# Reshaping a minibinder for a Saganbacteria aspartic protease

The target was a clan AA aspartic protease from Saganbacteria, possibly just one domain of the full protein. The binding site lay mostly on its strands, with contributions from nearby loops and a helix. The binder was a 71-residue miniprotein.

Target sequence: MDGIVNSNFEPLIKIGLLVENKRKDFEAVIDTGFNGFISIPQKIIELTSWQFIGYEAYELASGEIIKDKVYLGDILFCKKKKYTYILSNKTNDILVGTKLFINKVLTINFKSKKVGISDA

Starting binder: MVEKIYKINVKNLKEPISIPLSKDKPNALRVSIEDGKGKLEVYDEDATDPRIIMALVENLGDDFEGIKIEQ

Predicted structure:
């Protein structure tokens, strides 16, 4: 079992991050409507040694254009170190997008409240 | 014409590959090994570093291990 569905029907997984040179597990929400890799609060990123690589602009559903900092760094995803593209956010939530599941099968069972991730 | 060249860390690259940045630019990026080291050539004059790196992560997956960005 790679993750769970919570009482609000949100699919959750744990992501390992190296924060202040110490591995910590963080809860992340799987968001299939997010077409990126991972979005991490700036407050958390500031405690890492991740490489700043610039800004990315994107359009919200409202039509508003926003710019967020982007980084390159390692995360622990599915028990493996993954060097990935990281979008910062101004919220308190970590979101995992569809691109972290490239070449994988994501299974979300809302009855058993289990999340599974396997190789495709 | 090559617009930019980067030094990159990549594993398991047996042959040079081309990576698209868009449907209209299927050969915008070329990844190869030169003198035992990873090399990225960029053929898209409008490509930004975040856009290039996103494509590297997307297309190389676990084989992409780093990129040297100089100021």
């Amino acid at each position: 079992m790679d993750g769970i569905v919570n009482s609000n029907f949100e699919p959750l997984i744990k992501i390992g991050l190296l924060v202040e040179n110490k591995r910590k597990d963080f809860e992340a929400v799987i968001d299939t409507g997010f077409n990126g890799f991972i979005s991490i609060p700036q407050k958390i990123i500031e405690l890492t040694s991740w490489q700043f690589i610039g800004y990315e602009a994107y359009e919200l559903a409202s039509g508003e254009i926003i710019k967020d900092k982007v980084y390159l760094g390692d995360i622990l995803f599915c028990k493996k170190k993954k060097y990935t593209y990281i979008l910062s956010n101004k919220t308190n939530d970590i979101l995992v997008g569809t691109k972290l599941f490239i070449n994988k099968v994501l299974t979300i069972n809302f009855k058993s409240k289990k999340v599974g991730i396997s190789d495709a | 014409m090559v617009e930019k060249i980067y030094k990159i860390n990549v594993k398991n690259l047996k042959e040079p590959i081309s990576i698209p940045l868009s449907k209209d630019k299927p050969n915008a990026l070329r990844v190869s090994i030169e003198d035992g080291k990873g090399k990225l050539e960029v053929y898209d004059e409008d490509a930004t570093d975040p856009r290039i790196i996103m494509a590297l992560v997307e297309n190389l997956g676990d084989d992409f291990e780093g990129i040297k960005i100089e100021q």

Every complex described here was modelled, so both structures and binding outcomes are predictions, not measurements.

At the start, the binder's first helix lay against a largely hydrophobic target surface that included Phe37, Ile53, Val70, Leu72 and Tyr85. A binder loop and strand reached the target's Lys82, Tyr83 and Gln51. Each variant was made from the best design so far, called the parent, and compared with it. Substituted residues always belong to the binder, and the residues they touched belong to the target.

## Tyrosine at 53, alanine at 57, glutamine at 58

This variant had tyrosine in place of Ile53, alanine in place of Val57 and glutamine in place of Glu58. These helix residues had touched the target's Ile53 and Leu72, Phe37, and Lys99, respectively, the last through a salt bridge.

Predicted binding was sharply reduced, and no reliable pose emerged. Crowding at 53, lost packing at 57 or the missing charge could each have contributed.

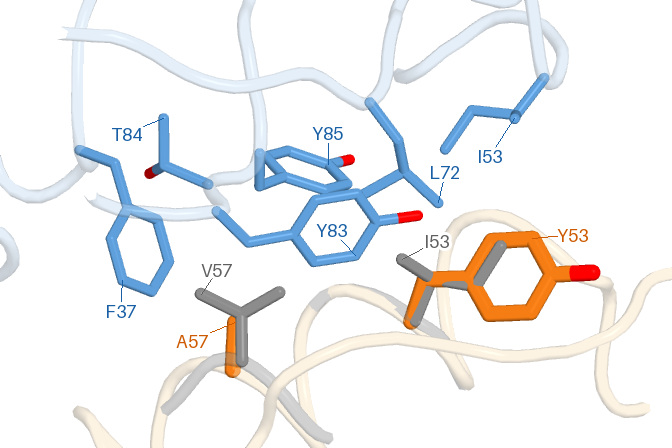
Tyr53 and Ala57 near the target's Phe37, Ile53 and Leu72, with old side chains gray, new ones orange and target residues blue. Each close-up shows one of several predicted models, with close polar atoms joined by dashes; the text follows the consensus of the predictions, so the two can differ.

## Tyrosine at 50, tryptophan at 58

Tyrosine went in place of Pro50, which had rested on the target's Gly54 and Val70, and tryptophan in place of Glu58, the partner of Lys99.

The variant ranked far lower and could not be placed with confidence. Two large rings may have been too much for this helix face.

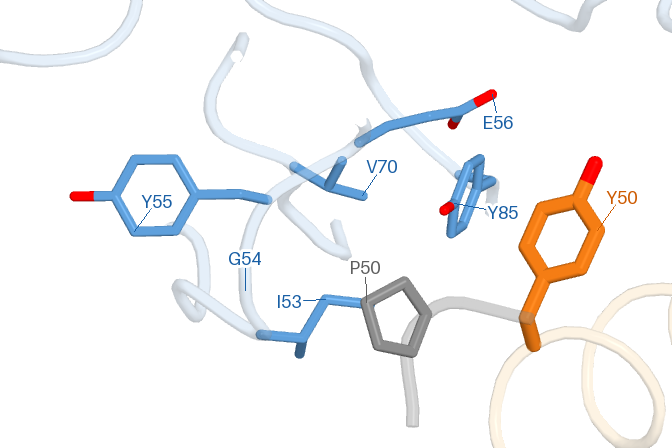
Tyr50 near the target's Gly54 and Val70.

## Alanine at 53, threonine at 54, isoleucine at 65

Here alanine stood in place of Ile53, threonine in place of Met54 and isoleucine in place of Glu65. Ile53 had contacted the target's Ile53 and Leu72, Met54 had lain against Tyr85, and Glu65, on the strand, had grazed Tyr83.

The modelled interface deteriorated badly, leaving the pose uncertain. Shortening two neighboring side chains plausibly removed too much hydrophobic contact.

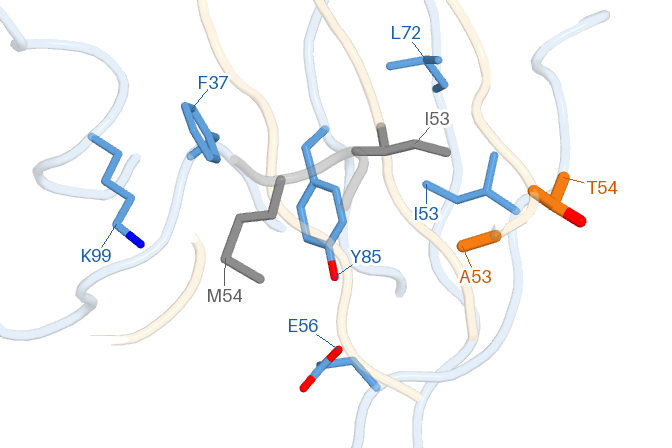
Ala53 and Thr54, overlaid on the parent's pose, near the target's Leu72 and Tyr85.

## Glycine at 65, lysine at 67

The strand received glycine in place of Glu65, at the edge of Tyr83, and lysine in place of Ile67, whose backbone had hydrogen-bonded to the target's Gln51.

The pair was predicted to destabilize the complex severely, with no dependable pose. Backbone bonds need no particular side chain, so the cause may have been a loosened strand or an ill-placed charge.

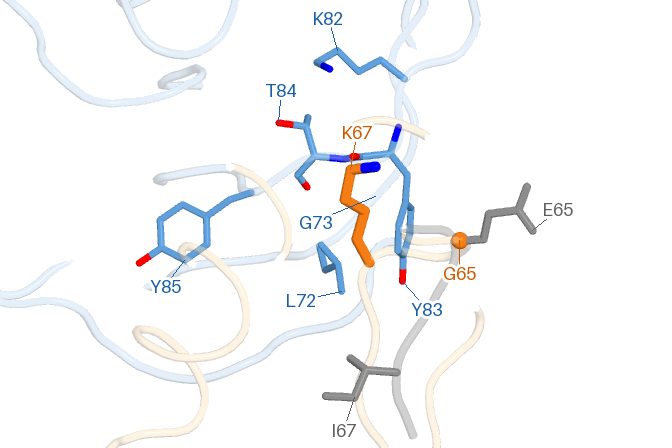
Gly65 and Lys67, overlaid on the parent's pose, near the target's Lys82 and Tyr83.

## Valine at 53, threonine at 67

Valine in place of Ile53 trimmed the side chain facing the target's Ile53 and Leu72. Threonine in place of Ile67 added a hydroxyl to the residue bonded to Gln51.

Despite the similar shapes, predicted binding fell steeply. With no trustworthy pose, contacts offered no explanation.

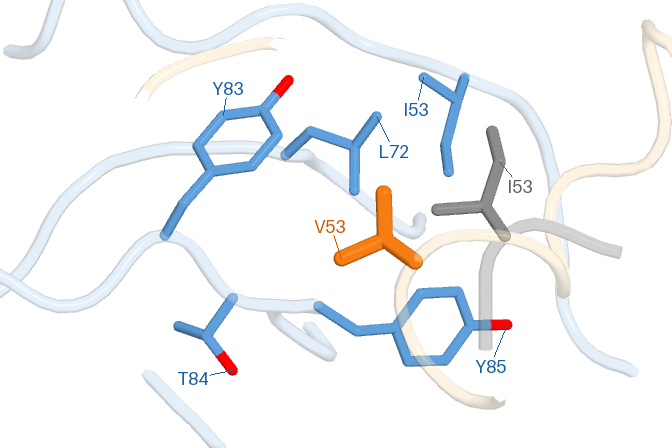
Val53 near the target's Ile53 and Leu72.

## Arginine at 54, methionine at 64

This variant carried arginine in place of Met54, which had touched the target's Tyr85, and methionine in place of Phe64, a loop residue against Leu72 and Tyr83.

Predicted binding was essentially unchanged, and the parent stayed. Arg54 kept the Tyr85 contact and formed a salt bridge with the target's Glu56, but sat near the like-charged Lys99. Met64 touched only Tyr83. The binder's Ile67 gained a backbone bond to Tyr83, while its Pro50 left Val70. Gains and losses may have cancelled.

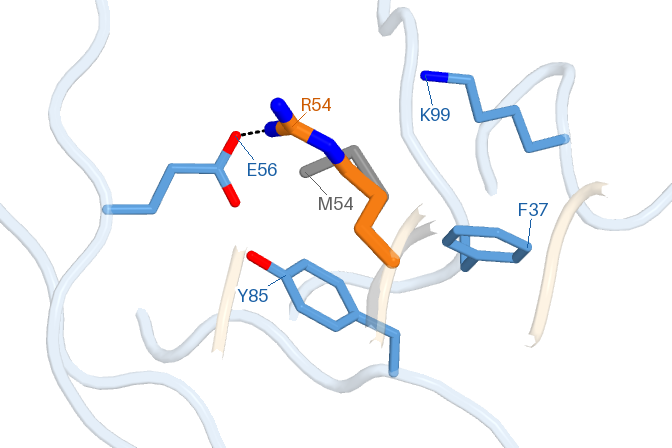
Arg54 among the target's Glu56, Tyr85 and Lys99.

## Phenylalanine at 58, leucine at 64

Phenylalanine was put in place of Glu58, which had paired with the target's Lys99, and leucine in place of Phe64, which had covered Leu72 and Tyr83.

The variant ranked far below the parent, without a convincing pose. Losing a charge pair and a broad ring together may have been too costly.

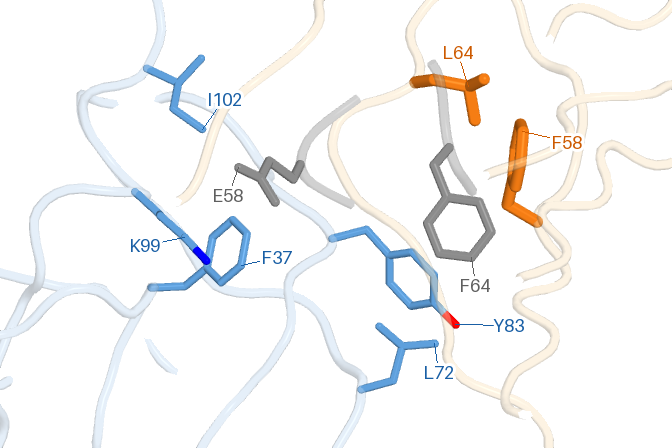
Phe58 and Leu64, overlaid on the parent's pose, near the target's Lys99, Leu72 and Tyr83.

## Lysine at 45, alanine at 65

Lysine came in place of Glu45, a loop residue with no lasting target contact, and alanine in place of Glu65, which had only brushed Tyr83.

The variant ranked higher and became the parent. Lys45 made no persistent contact and Ala65 remained peripheral, so contacts did not explain the gain. The binder's less negative charge may have mattered.

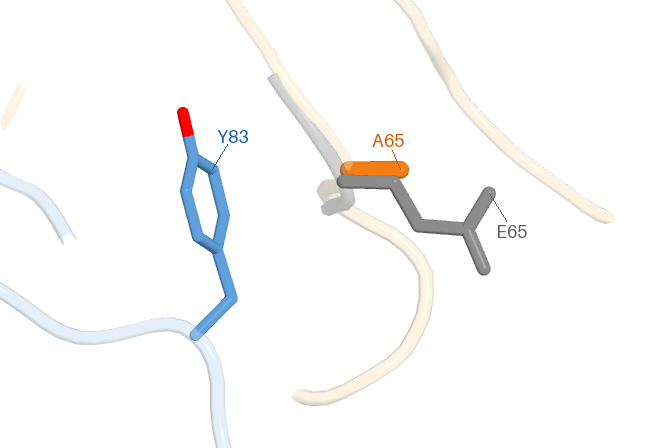
Ala65 beside the target's Tyr83.

## Threonine at 54, leucine at 64, glutamate at 65

Next came threonine in place of Met54, leucine in place of Phe64 and glutamate in place of Ala65. The first had touched the target's Tyr85, the second Leu72 and Tyr83, and the third Tyr83, faintly.

Predicted binding was greatly reduced, and the pose became unreliable. Thr54 and Leu64 had each appeared in an earlier steep loss, suggesting thinner packing against the tyrosines.

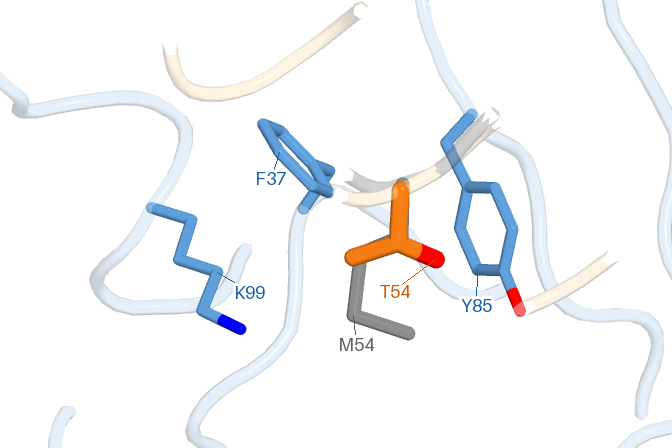
Thr54, overlaid on the parent's pose, near the target's Phe37, Tyr85 and Lys99.

## Leucine at 54 and 67

Leucine was introduced in place of Met54, against the target's Tyr85, and in place of Ile67, the strand's link to Gln51.

The modelled interface deteriorated sharply, with no well-defined pose. Both positions stayed hydrophobic, so side-chain shape probably mattered too.

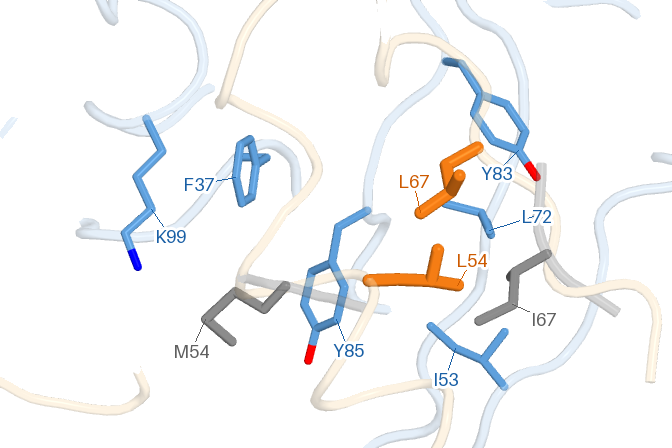
Leu54 and Leu67, overlaid on the parent's pose, near the target's Tyr83 and Tyr85.

## Histidine at 53, lysine at 58

Histidine in place of Ile53 put a polar ring toward the target's Ile53 and Leu72. Lysine in place of Glu58 reversed the charge of a residue that had touched Phe37 and paired with Lys99.

These substitutions were predicted to destabilize the complex greatly, and the binder's position was uncertain. Repulsion from Lys99 and polarity in a hydrophobic patch were both plausible causes.

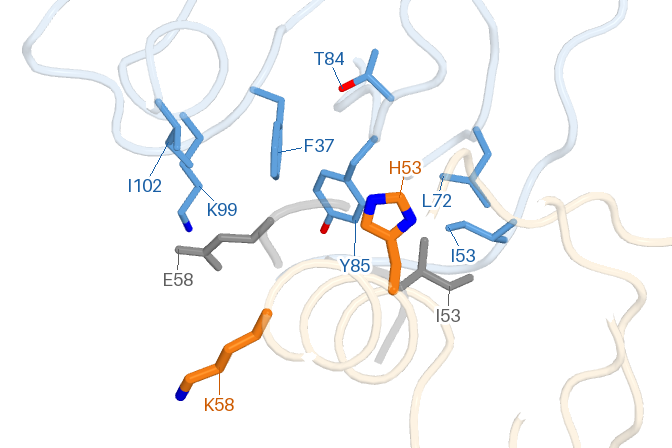
His53 and Lys58 near the target's Ile53, Leu72 and Lys99.

## Leucine at 50, isoleucine at 64, asparagine at 67

This variant had leucine in place of Pro50, isoleucine in place of Phe64 and asparagine in place of Ile67. The old residues had met the target's Gly54 and Val70, Leu72 and Tyr83, and Gln51, respectively.

It ranked much lower. Leu50 additionally reached the target's Ile53 and Tyr55, and the binder's Val57 gained contacts with Tyr83, Thr84 and Tyr85. However, Ile64 lost Leu72, Asn67 lacked the Gln51 bond, and the salt bridges from the binder's Glu58 to Lys99 and Asp62 to Lys82 disappeared. Extra helix packing apparently could not offset those losses.

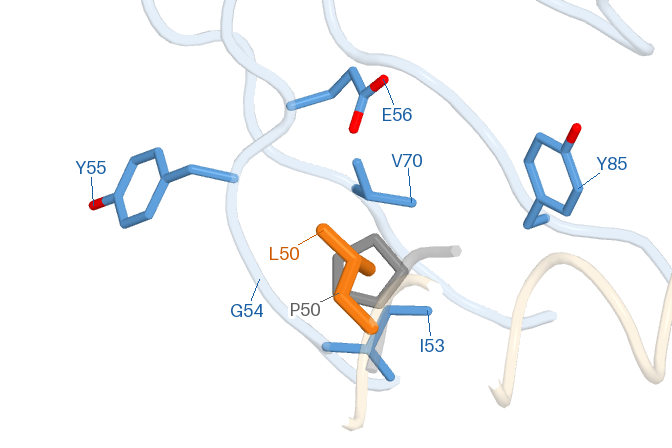
Leu50 near the target's Ile53, Gly54, Tyr55 and Val70.

## Alanine at 50, valine at 53

The helix took alanine in place of Pro50, which had touched the target's Gly54 and Val70, and valine in place of Ile53, which had touched its Ile53 and Leu72.

Predicted binding was improved, making this the new parent. Ala50 contacted Glu56 and Val70, and Val53 kept both partners. The binder's Met54 reached Glu56 and its Val57 reached Thr84 and Tyr85, although both salt bridges were lost. Compact side chains may have let the helix settle more snugly. In hindsight, Thr67 looked the likelier problem in the earlier Val53 variant, though the backgrounds differed.

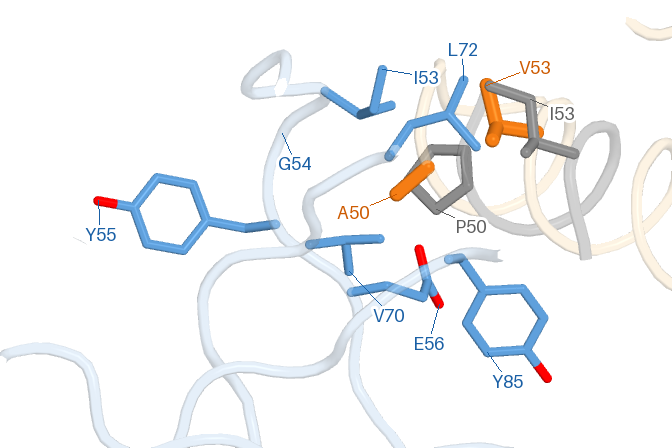
Ala50 and Val53 near the target's Ile53, Glu56, Val70 and Leu72.

## Isoleucine at 57, leucine at 64

Isoleucine went in place of Val57, nestled among the target's Phe37, Thr84 and Tyr85, and leucine in place of Phe64, against Leu72 and Tyr83.

The modelled interface deteriorated markedly, and no credible pose remained. Position 57 may have lacked room, but Leu64 had accompanied large losses before.

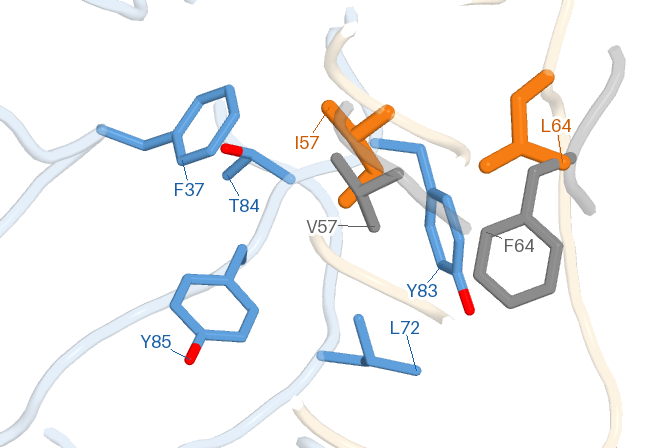
Ile57 and Leu64 near the target's Phe37, Leu72, Tyr83 and Tyr85.

## Phenylalanine at 54, glutamate at 65, histidine at 66

Phenylalanine was placed in the helix in place of Met54, which had contacted the target's Glu56 and Tyr85. The strand took glutamate in place of Ala65 and histidine in place of Gly66, both of which had only skimmed Tyr83.

The combination was predicted to stabilize the complex and was carried forward. Phe54 lay against Phe37, Tyr85 and Lys99. His66 rested on Tyr83 and hydrogen-bonded to it, while Glu65 stayed marginal. Both salt bridges returned and the binder's Val53 reached Tyr85, although its Val57 and Glu58 lost contacts there and Ala50 left Glu56. The new rings probably suited this aromatic surface, but neither was tested alone.

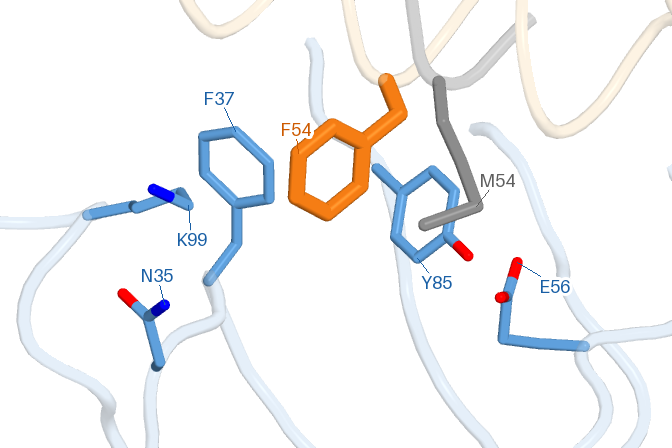
Phe54 among the target's Phe37, Tyr85 and Lys99.

## Serine at 49, methionine at 64, asparagine at 67

Serine stood in place of Asp49, which had grazed the target's Ile53, methionine in place of Phe64, and asparagine in place of Ile67. The latter two had leaned on Tyr83, with Ile67 now also bonded to it through the backbone.

The variant ranked far lower and had no secure pose. Met64 had been tolerated once, whereas Asn67 had appeared in another large loss, making it the stronger suspect.

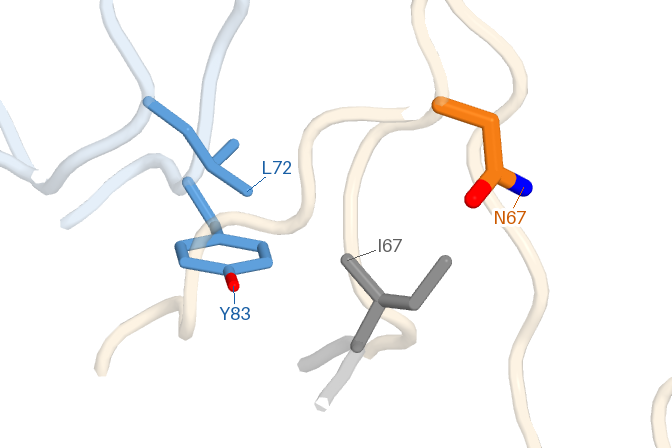
Asn67, overlaid on the parent's pose, near the target's Leu72 and Tyr83.

## Alanine at 53, aspartate at 65

This variant used alanine in place of Val53, which had touched the target's Ile53, Leu72 and Tyr85, and aspartate in place of Glu65, at the fringe of Tyr83.

Predicted binding was reduced, so the parent stayed. Ala53 retained only Leu72, and Asp65 remained peripheral. The binder's His66 lost Tyr83 and its Gln71 lost a hydrogen bond to the backbone of Phe52, while its Ile69 gained contact with the target's Ile53. Alanine was probably too small for the patch, though Asp65 could have disturbed the strand.

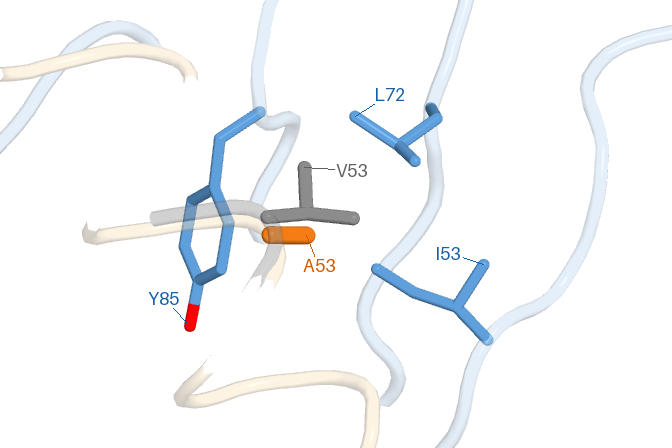
Ala53 near the target's Ile53, Leu72 and Tyr85.

## The resulting design

The best design overall carried Lys45, Ala50, Val53, Phe54 and His66, with position 65 back at its original glutamate. It ranked far higher than the start, and its interface was modelled with confidence.

Final binder: MVEKIYKINVKNLKEPISIPLSKDKPNALRVSIEDGKGKLEVYDKDATDARIVFALVENLGDDFEHIKIEQ

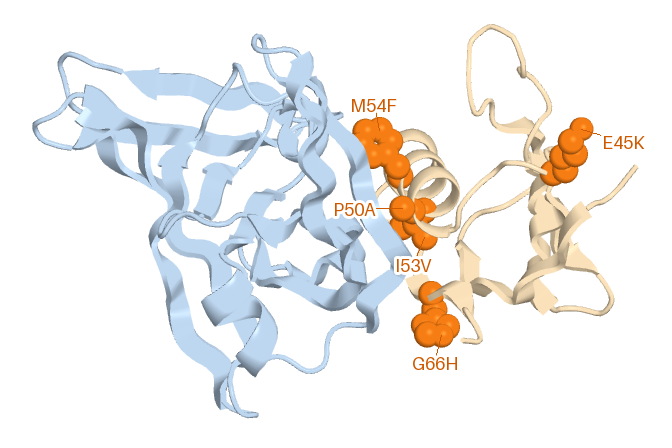
The final complex, with the target pale blue, the binder pale orange and side chains that differ from the start as orange spheres.

## What this target wants

On the binder's helix, the predictions favored a small residue at 50 against the target's Val70, and a compact branched one at 53 against its Ile53, Leu72 and Tyr85. They also favored an aromatic ring at 54 among Phe37, Tyr85 and Lys99, and valine at 57 against Phe37 and Thr84. The binder's Glu58 and Asp62 complemented the target's Lys99 and Lys82, although one improved variant lacked both bridges.

Around the target's Tyr83, the favored binder residues were phenylalanine at 64, histidine at 66 and isoleucine at 67. Beyond them, the binder's Ile69 and Gln71 hydrogen-bonded to the target's Gln51 and Phe52, each bond involving backbone.

The predictions argued against bulky residues at 50, rings or alanine at 53, threonine at 54, leucine at 64, and replacing Val57, Glu58 or Ile67. Since every variant combined substitutions, these preferences are inferred from patterns, with no single substitution isolated.